Side-chain replacements in a minibinder against aldoketomutase

The target is an aldoketomutase from Actinomycetota.

Target sequence: MARFLHTMVRITDPDQSRAFYEALGFTFAGDFDIVRDGQREATNYFFSLGEQESVLELTYNHDGRTYDLGTGYGHIAVGVDDLDGSLAKLREQGIEPEREPYAVREGGSRLTFVRDPDGYRIELIERR

Starting minibinder sequence: GIEIRLHVPDSSLEFLIRHFSETLGLSKGFEKKLLKMAKKDKKSRKKVKKKLEKLMAKYYEENN

A model of the two together, with the target as the first chain:
Amino acid sequence: MARFLHTMVRITDPDQSRAFYEALGFTFAGDFDIVRDGQREATNYFFSLGEQESVLELTYNHDGRTYDLGTGYGHIAVGVDDLDGSLAKLREQGIEPEREPYAVREGGSRLTFVRDPDGYRIELIERR
Amino acid sequence: GIEIRLHVPDSSLEFLIRHFSETLGLSKGFEKKLLKMAKKDKKSRKKVKKKLEKLMAKYYEENN
């Protein structure tokens, strides 16, 4: 039986990315530097979510590079207890959802999409 | 060569032991030893961090 462990995405601003994911309920668990020939090449940041250990890694390269996400990336989905609360925290960071939260069916869970600081799309689904 | 510098508070150490044990393919027996050491005292936790750094360096040298 397979188990999902983690996904890793590359980022350009560790402080901004950390603030984004913490607003969604991710817990920062630590980081490490990859040092090549005495020079810090990259720093990897690890996050847990609830009881799920280390489900997200964020990699920052120290050389100023940027990334092209292409057309093939979709999204990841995160369930949150309080969608309006999560969105309020993101708005404090200057981040707006793609649209007002909505339910696919009346009475169902509300959802919307946001993008993290590097453009990675996140589906936010209210789950109480 | 590759050197790893791990920055983790003691409160996160057990979490990271489990994470890297899976990522590095460490045996359950070895993982259990590291977890036991992490619970002993500050000196033992420092030894665990250094051991993880060495194993991670081997991993990233071959796979990065």

All structures and effects described here are computed from a model and remain unverified by measurement.

The starting binder serves as the template, and the first design changes its Ile4 to Trp, Leu6 to Val and Val8 to Ala. Strand residues Ile4 and Leu6 rest on target Phe32, Ile4 also meets target Ile34, and loop residue Val8 grazes target Ala29. By the model's reckoning, this variant binds about as well as the template, which is retained. Trp4 lies against target Ile34 and Arg36, and the binder's strand slips along the target's, so that Arg5 now pairs with target Val35. New backbone hydrogen bonds apparently compensate for those lost.

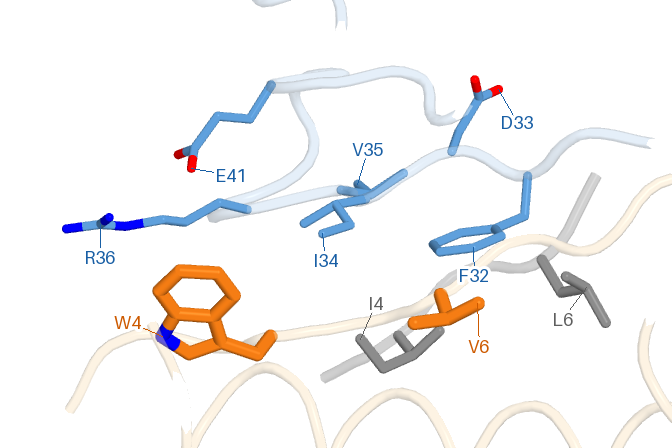
Ile4 to Trp and Leu6 to Val near target Phe32, Ile34 and Arg36, with the old binder laid onto the new pose, old side chains gray, new ones orange and target residues blue. Each close-up shows one of several predicted models, with close polar atoms joined by dashes; the text goes by what most predictions agree on, which may be fewer bonds.

The next design replaces Leu6 with Met and, in the third helix, Met56 with Tyr. Both original residues contact target Phe32. The prediction is that binding is essentially unaffected, and the template stands. Both new side chains still reach Phe32, suggesting that this exposed ring accepts more than one kind of hydrophobic partner.

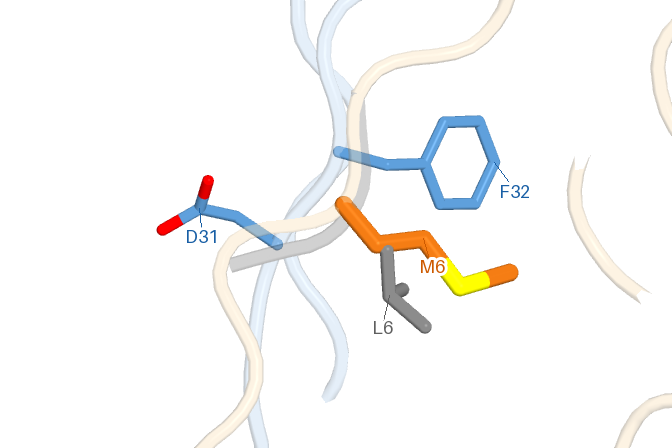
Leu6 to Met, beside target Asp31 and Phe32.

Gly1 to Ala, Arg5 to Tyr and His19 to Phe follow. Gly1 and Arg5 form backbone hydrogen bonds with target Asp37 and Asp33, respectively, and Arg5 touches target Val35. His19, in the first helix, contacts target His6 and Phe46 and hydrogen-bonds to target Ser54 and Glu57. Together, the replacements move predicted binding very little and are not kept. The backbone bonds survive, while Phe19 retains only the His6 contact, so the histidine's hydrogen bonds seem dispensable here.

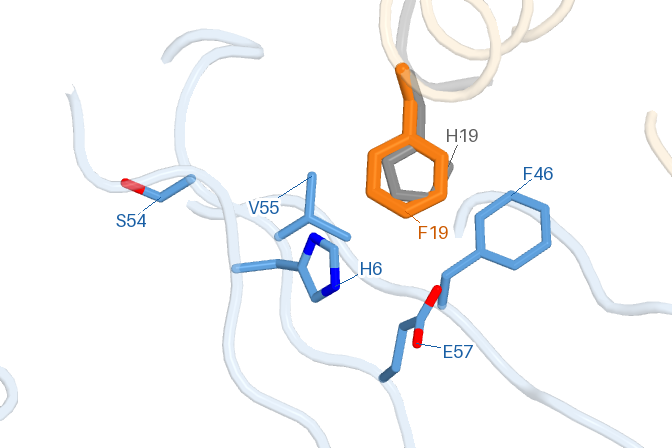
His19 to Phe, with target His6, Phe46, Ser54 and Glu57.

Another design combines Leu6 to Val, His7 to Tyr and Glu22 to Asp. Leu6 covers target Phe32, strand residue His7 bonds to target Asp31 and touches Asp33, and Glu22 in the first helix forms a salt bridge with target Arg3. With these replacements, the binder is expected to bind less tightly, and they are dropped. The model cannot place this binder reliably, so its contacts offer no explanation. Val6 was tolerated earlier, which casts tentative suspicion on the other two.

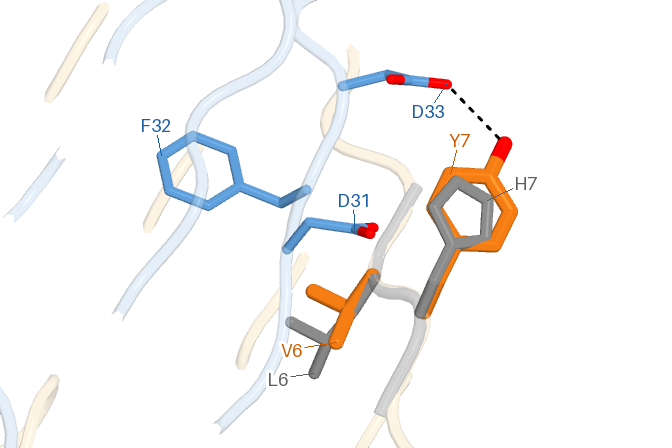
His7 to Tyr and Leu6 to Val, with target Asp31, Phe32 and Asp33.

Gly1 to Tyr is then paired with Met56 to Phe. Gly1 holds target Asp37 through its backbone, and Met56 leans on target Phe32. The model rates this variant roughly equal to the template, which stays. Tyr1 keeps the backbone bonds, whereas Phe56 has no consistent contact with the target. Neither side chain appears decisive.

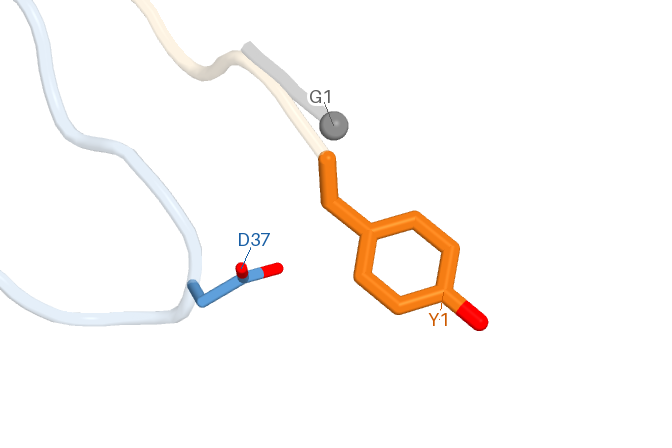
Gly1 to Tyr, next to target Asp37.

The following design changes His7 to Arg, Leu16 to Met and Ser44 to Ala. His7 faces target Asp31 and Asp33, Leu16 in the first helix only brushes target Ala29 and Phe46, and Ser44 in the third helix makes no lasting target contact. The computed result is improved binding, and this design becomes the template. Arg7 forms salt bridges with both aspartates, Met16 settles against Ala29 and Phe46, and Ala44 remains uninvolved. A positive charge on an acidic patch and a longer, flexible hydrophobic chain are both plausible contributors, though their effects cannot be separated.

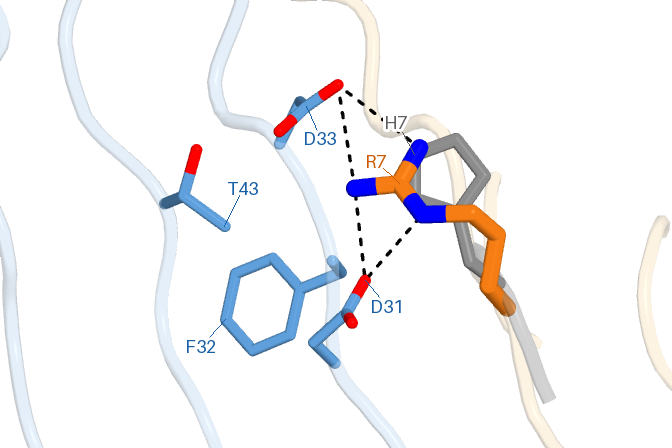
His7 to Arg, with target Asp31, Phe32, Asp33 and Thr43.

Next come Met16 to Leu and Asn64 to Tyr. Met16 contacts target Ala29 and Phe46, while the terminal Asn64 hydrogen-bonds to target Arg36. The pair pushes predicted binding downward and is discarded. Tyr64 reaches target Ile34, Ala42 and Glu41, but Leu16 loses Ala29, Gly1 releases target Asp37, and Arg7 approaches the like charge of target Arg40. These changes may outweigh the tyrosine's new contacts.

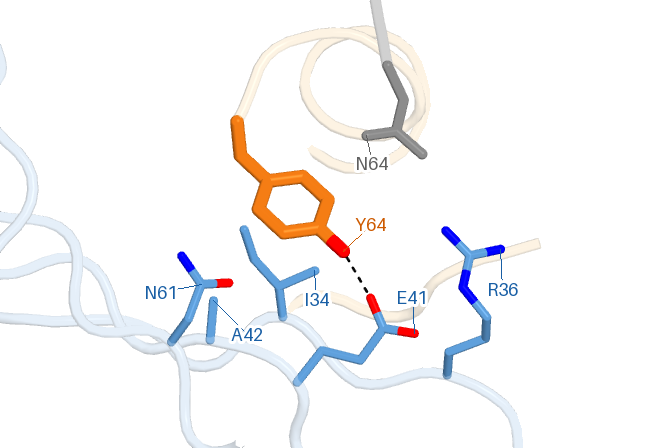
Asn64 to Tyr near target Ile34, Arg36, Glu41 and Ala42, with the old binder laid onto the new pose.

A further design carries Ile2 to Met, Glu3 to Lys and Leu6 to Val. Ile2, just before the strand, touches target Ile34 and Arg36, Glu3 pairs its backbone with target Val35, and Leu6 lies on target Phe32. This binder is expected to hold less tightly than the template, which is kept. Met2 and Lys3 preserve their predecessors' contacts, but Val6 scarcely reaches Phe32, and Arg5 comes near target Arg40 while gaining a salt bridge with target Asp33. Looser packing and charge repulsion could both contribute.

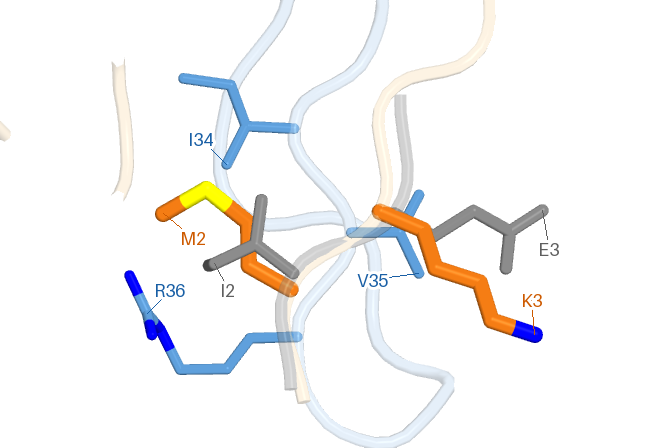
Ile2 to Met and Glu3 to Lys, alongside target Ile34, Val35 and Arg36.

Glu3 to Gln and Leu6 to Phe alter the same strand, where the original residues meet target Val35 and Phe32, respectively. In the model, this variant is a much weaker binder, and it is set aside. Both contacts persist, yet Ser12 and Met16 lose target Ala29, Ile2 loses target Ile34, and Arg7 nears target Arg40. The bulky ring may disturb the binder's seating, although the local contacts do not explain so large a loss.

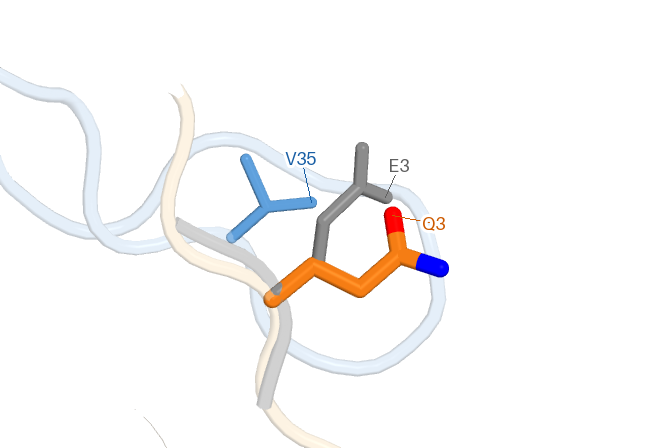
Glu3 to Gln, opposite target Val35.

Glu3 to Leu is next combined with Ser12 to Arg. Glu3 bonds to target Val35 through its backbone, and Ser12, early in the first helix, touches target Ala29. The modelled outcome is stronger binding, making this the new template. Leu3 keeps the backbone pairing. Arg12 retains Ala29 and adds hydrogen bonds to target Thr27, Ser48 and the backbone of Phe28, so its long reach and hydrogen-bond donors probably account for the gain.

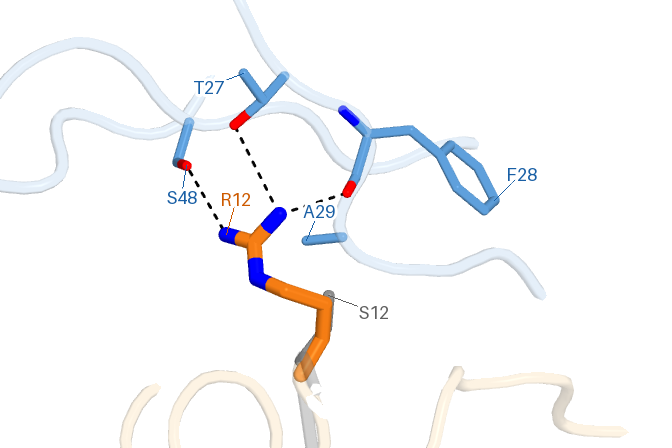
Ser12 to Arg, with target Thr27, Phe28, Ala29 and Ser48.

The subsequent design returns Leu3 to Glu and changes Thr23 to Val. Leu3 pairs with target Val35, and Thr23 in the first helix lightly touches target His6. These replacements move predicted binding upward, and the template now carries both. Val23 skims target Leu5 and His6, while His19 gains target Leu5, Met16 gains target Gly30 and Ile2 regains target Ile34. Exchanging a hydroxyl for a methyl group may help the helix settle, although the restored glutamate could also contribute. Leu3 is evidently unnecessary.

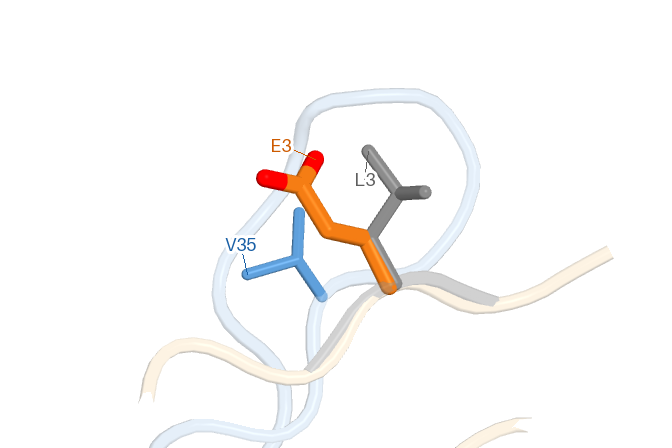
Leu3 to Glu, opposite target Val35.

His19 to Val and Val23 to Gln are then tested together. His19 now sits among target Leu5, His6, Phe46 and Val55 and hydrogen-bonds to that histidine, while Val23 lies at the edge of this patch. The variant is expected to bind less tightly and is not adopted. Val19 reaches only Phe46, and Gln23 has no persistent target contact. Since Phe19 was tolerated in the starting binder, the loss of a ring's bulk may matter more than the lost hydrogen bond.

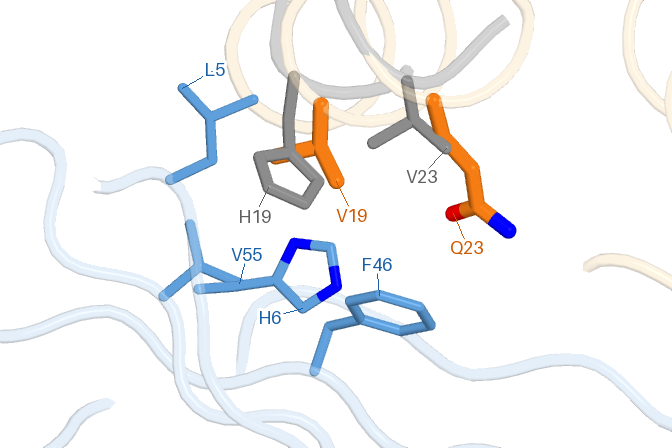
His19 to Val and Val23 to Gln, with target Leu5, His6, Phe46 and Val55.

The next design repeats His19 to Val and Val23 to Gln, at the patch around target His6, and adds Lys51 to Glu, a third-helix position without regular target contact. The model judges it a far weaker binder than the template, which remains. Val19 again touches only target Phe46. Comparison with the preceding design suggests that Glu51 deepens the loss, but it does not engage the target, and the contacts leave this unexplained.

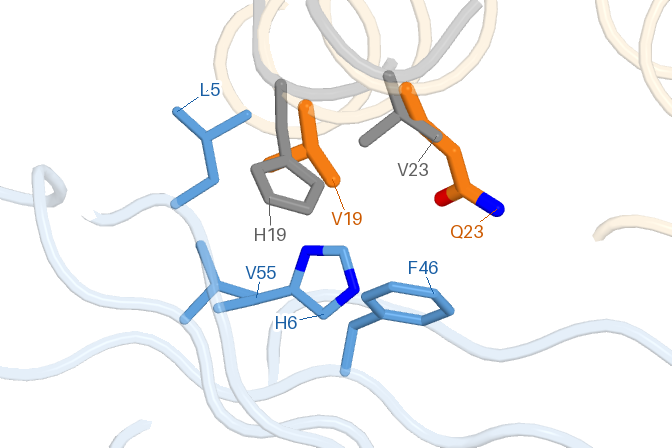
His19 to Val and Val23 to Gln in the design containing Glu51, with target Leu5, His6, Phe46 and Val55.

His19 to Val also appears alongside Phe20 to Leu. His19 occupies the patch around target His6, and its neighbor Phe20 spans target Phe32 and Phe46. The prediction is much poorer binding, so neither replacement is kept. Val19 holds only Phe46, and Leu20 just grazes Phe32. Removing adjacent rings probably leaves the helix too little bulk to cover this surface.

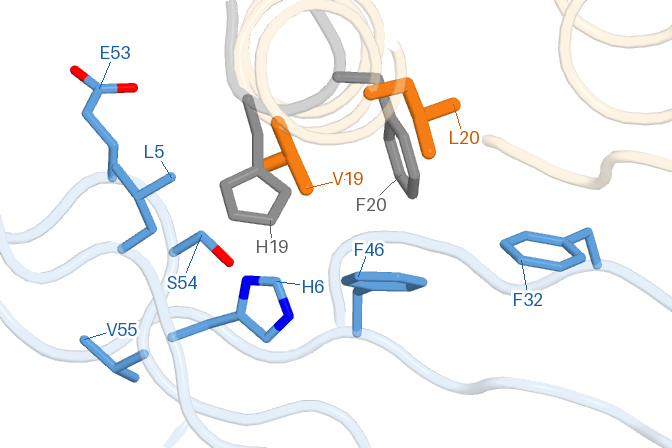
His19 to Val and Phe20 to Leu, with target Leu5, His6, Phe32, Phe46 and Val55.

Phe15 to Ile is combined with Met56 to Leu. Phe15, in the first helix, contacts target Ala29, Ser48, Glu53 and Val55, and Met56 contacts target Phe32. The changes lower predicted binding, leaving the template in place. Leu56 keeps Phe32, but Ile15 retains only Glu53, and Arg12 loses its bonds to target Thr27 and Phe28. Position 56 tolerated other replacements, so the missing ring at position 15 is the likelier cause.

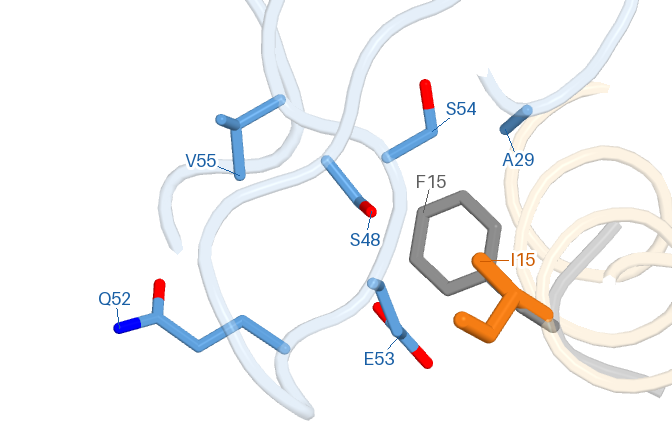
Phe15 to Ile, with target Ala29, Ser48, Glu53 and Val55.

Leu6 to Gln, Met16 to Leu and Glu22 to Met make up another design. Leu6 rests on target Phe32, Met16 on target Ala29, Gly30 and Phe46, and Glu22 bridges to target Arg3 while touching Leu5. This binder is expected to bind far less tightly, and the template is unchanged. Gln6 and Leu16 make only glancing contacts, Met22 keeps Leu5 but cannot form the salt bridge, and Arg12 loses its bonds to target Thr27 and Ser48. The penalty is probably cumulative.

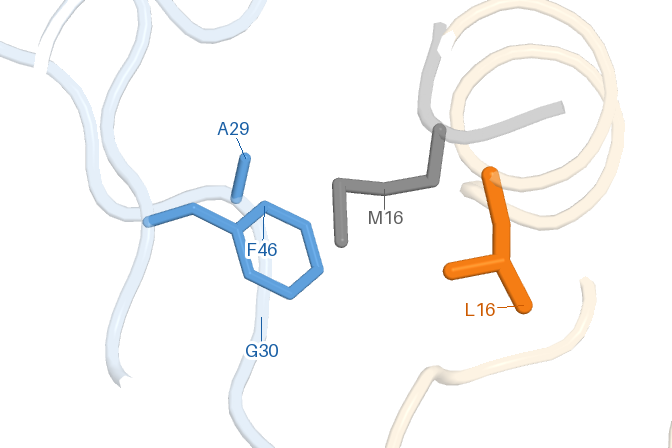
Met16 to Leu, with target Ala29, Gly30 and Phe46.

The best design overall is therefore the template that differs from the start by His7 to Arg, Ser12 to Arg, Leu16 to Met, Thr23 to Val and Ser44 to Ala. It is predicted to bind far better than the starting binder, with a confidently modelled interface.

Final sequence: GIEIRLRVPDSRLEFMIRHFSEVLGLSKGFEKKLLKMAKKDKKARKKVKKKLEKLMAKYYEENN

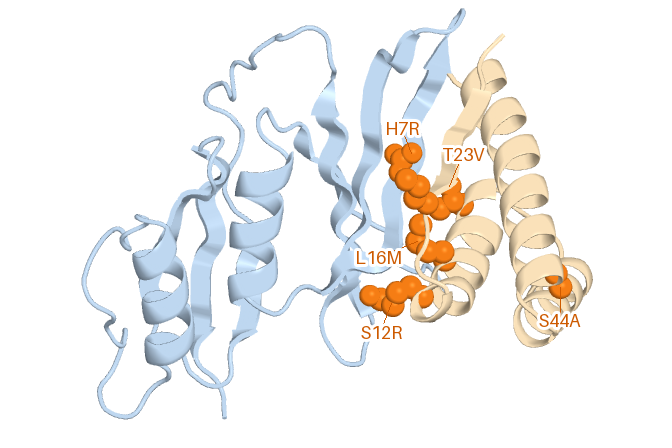
The final complex, with the target pale blue, the binder pale orange and side chains that differ from the start as orange spheres.

The predictions favor a binder whose strand pairs, through backbone positions 3, 5 and 7, with target Val35, Asp33 and Asp31. Along that strand they favor hydrophobic side chains over target Phe32 and Ile34, with Ile at position 4 and Leu or Met at 6, and Arg7 facing the two aspartates. In the first helix, they favor Arg12 reaching target Thr27, Phe28 and Ser48, flexible Met16 across target Ala29 and Phe46, and rings at positions 15, 19 and 20. Glu22 complements target Arg3, with Val23 nearby, while positions 1 and 56 appear permissive.

Although most replacements were assessed in combination, the predictions argue against shrinking those rings, returning position 16 to Leu, placing Phe or Gln at position 6, giving up Glu22, introducing Glu51 or bringing positive charges close to target Arg40.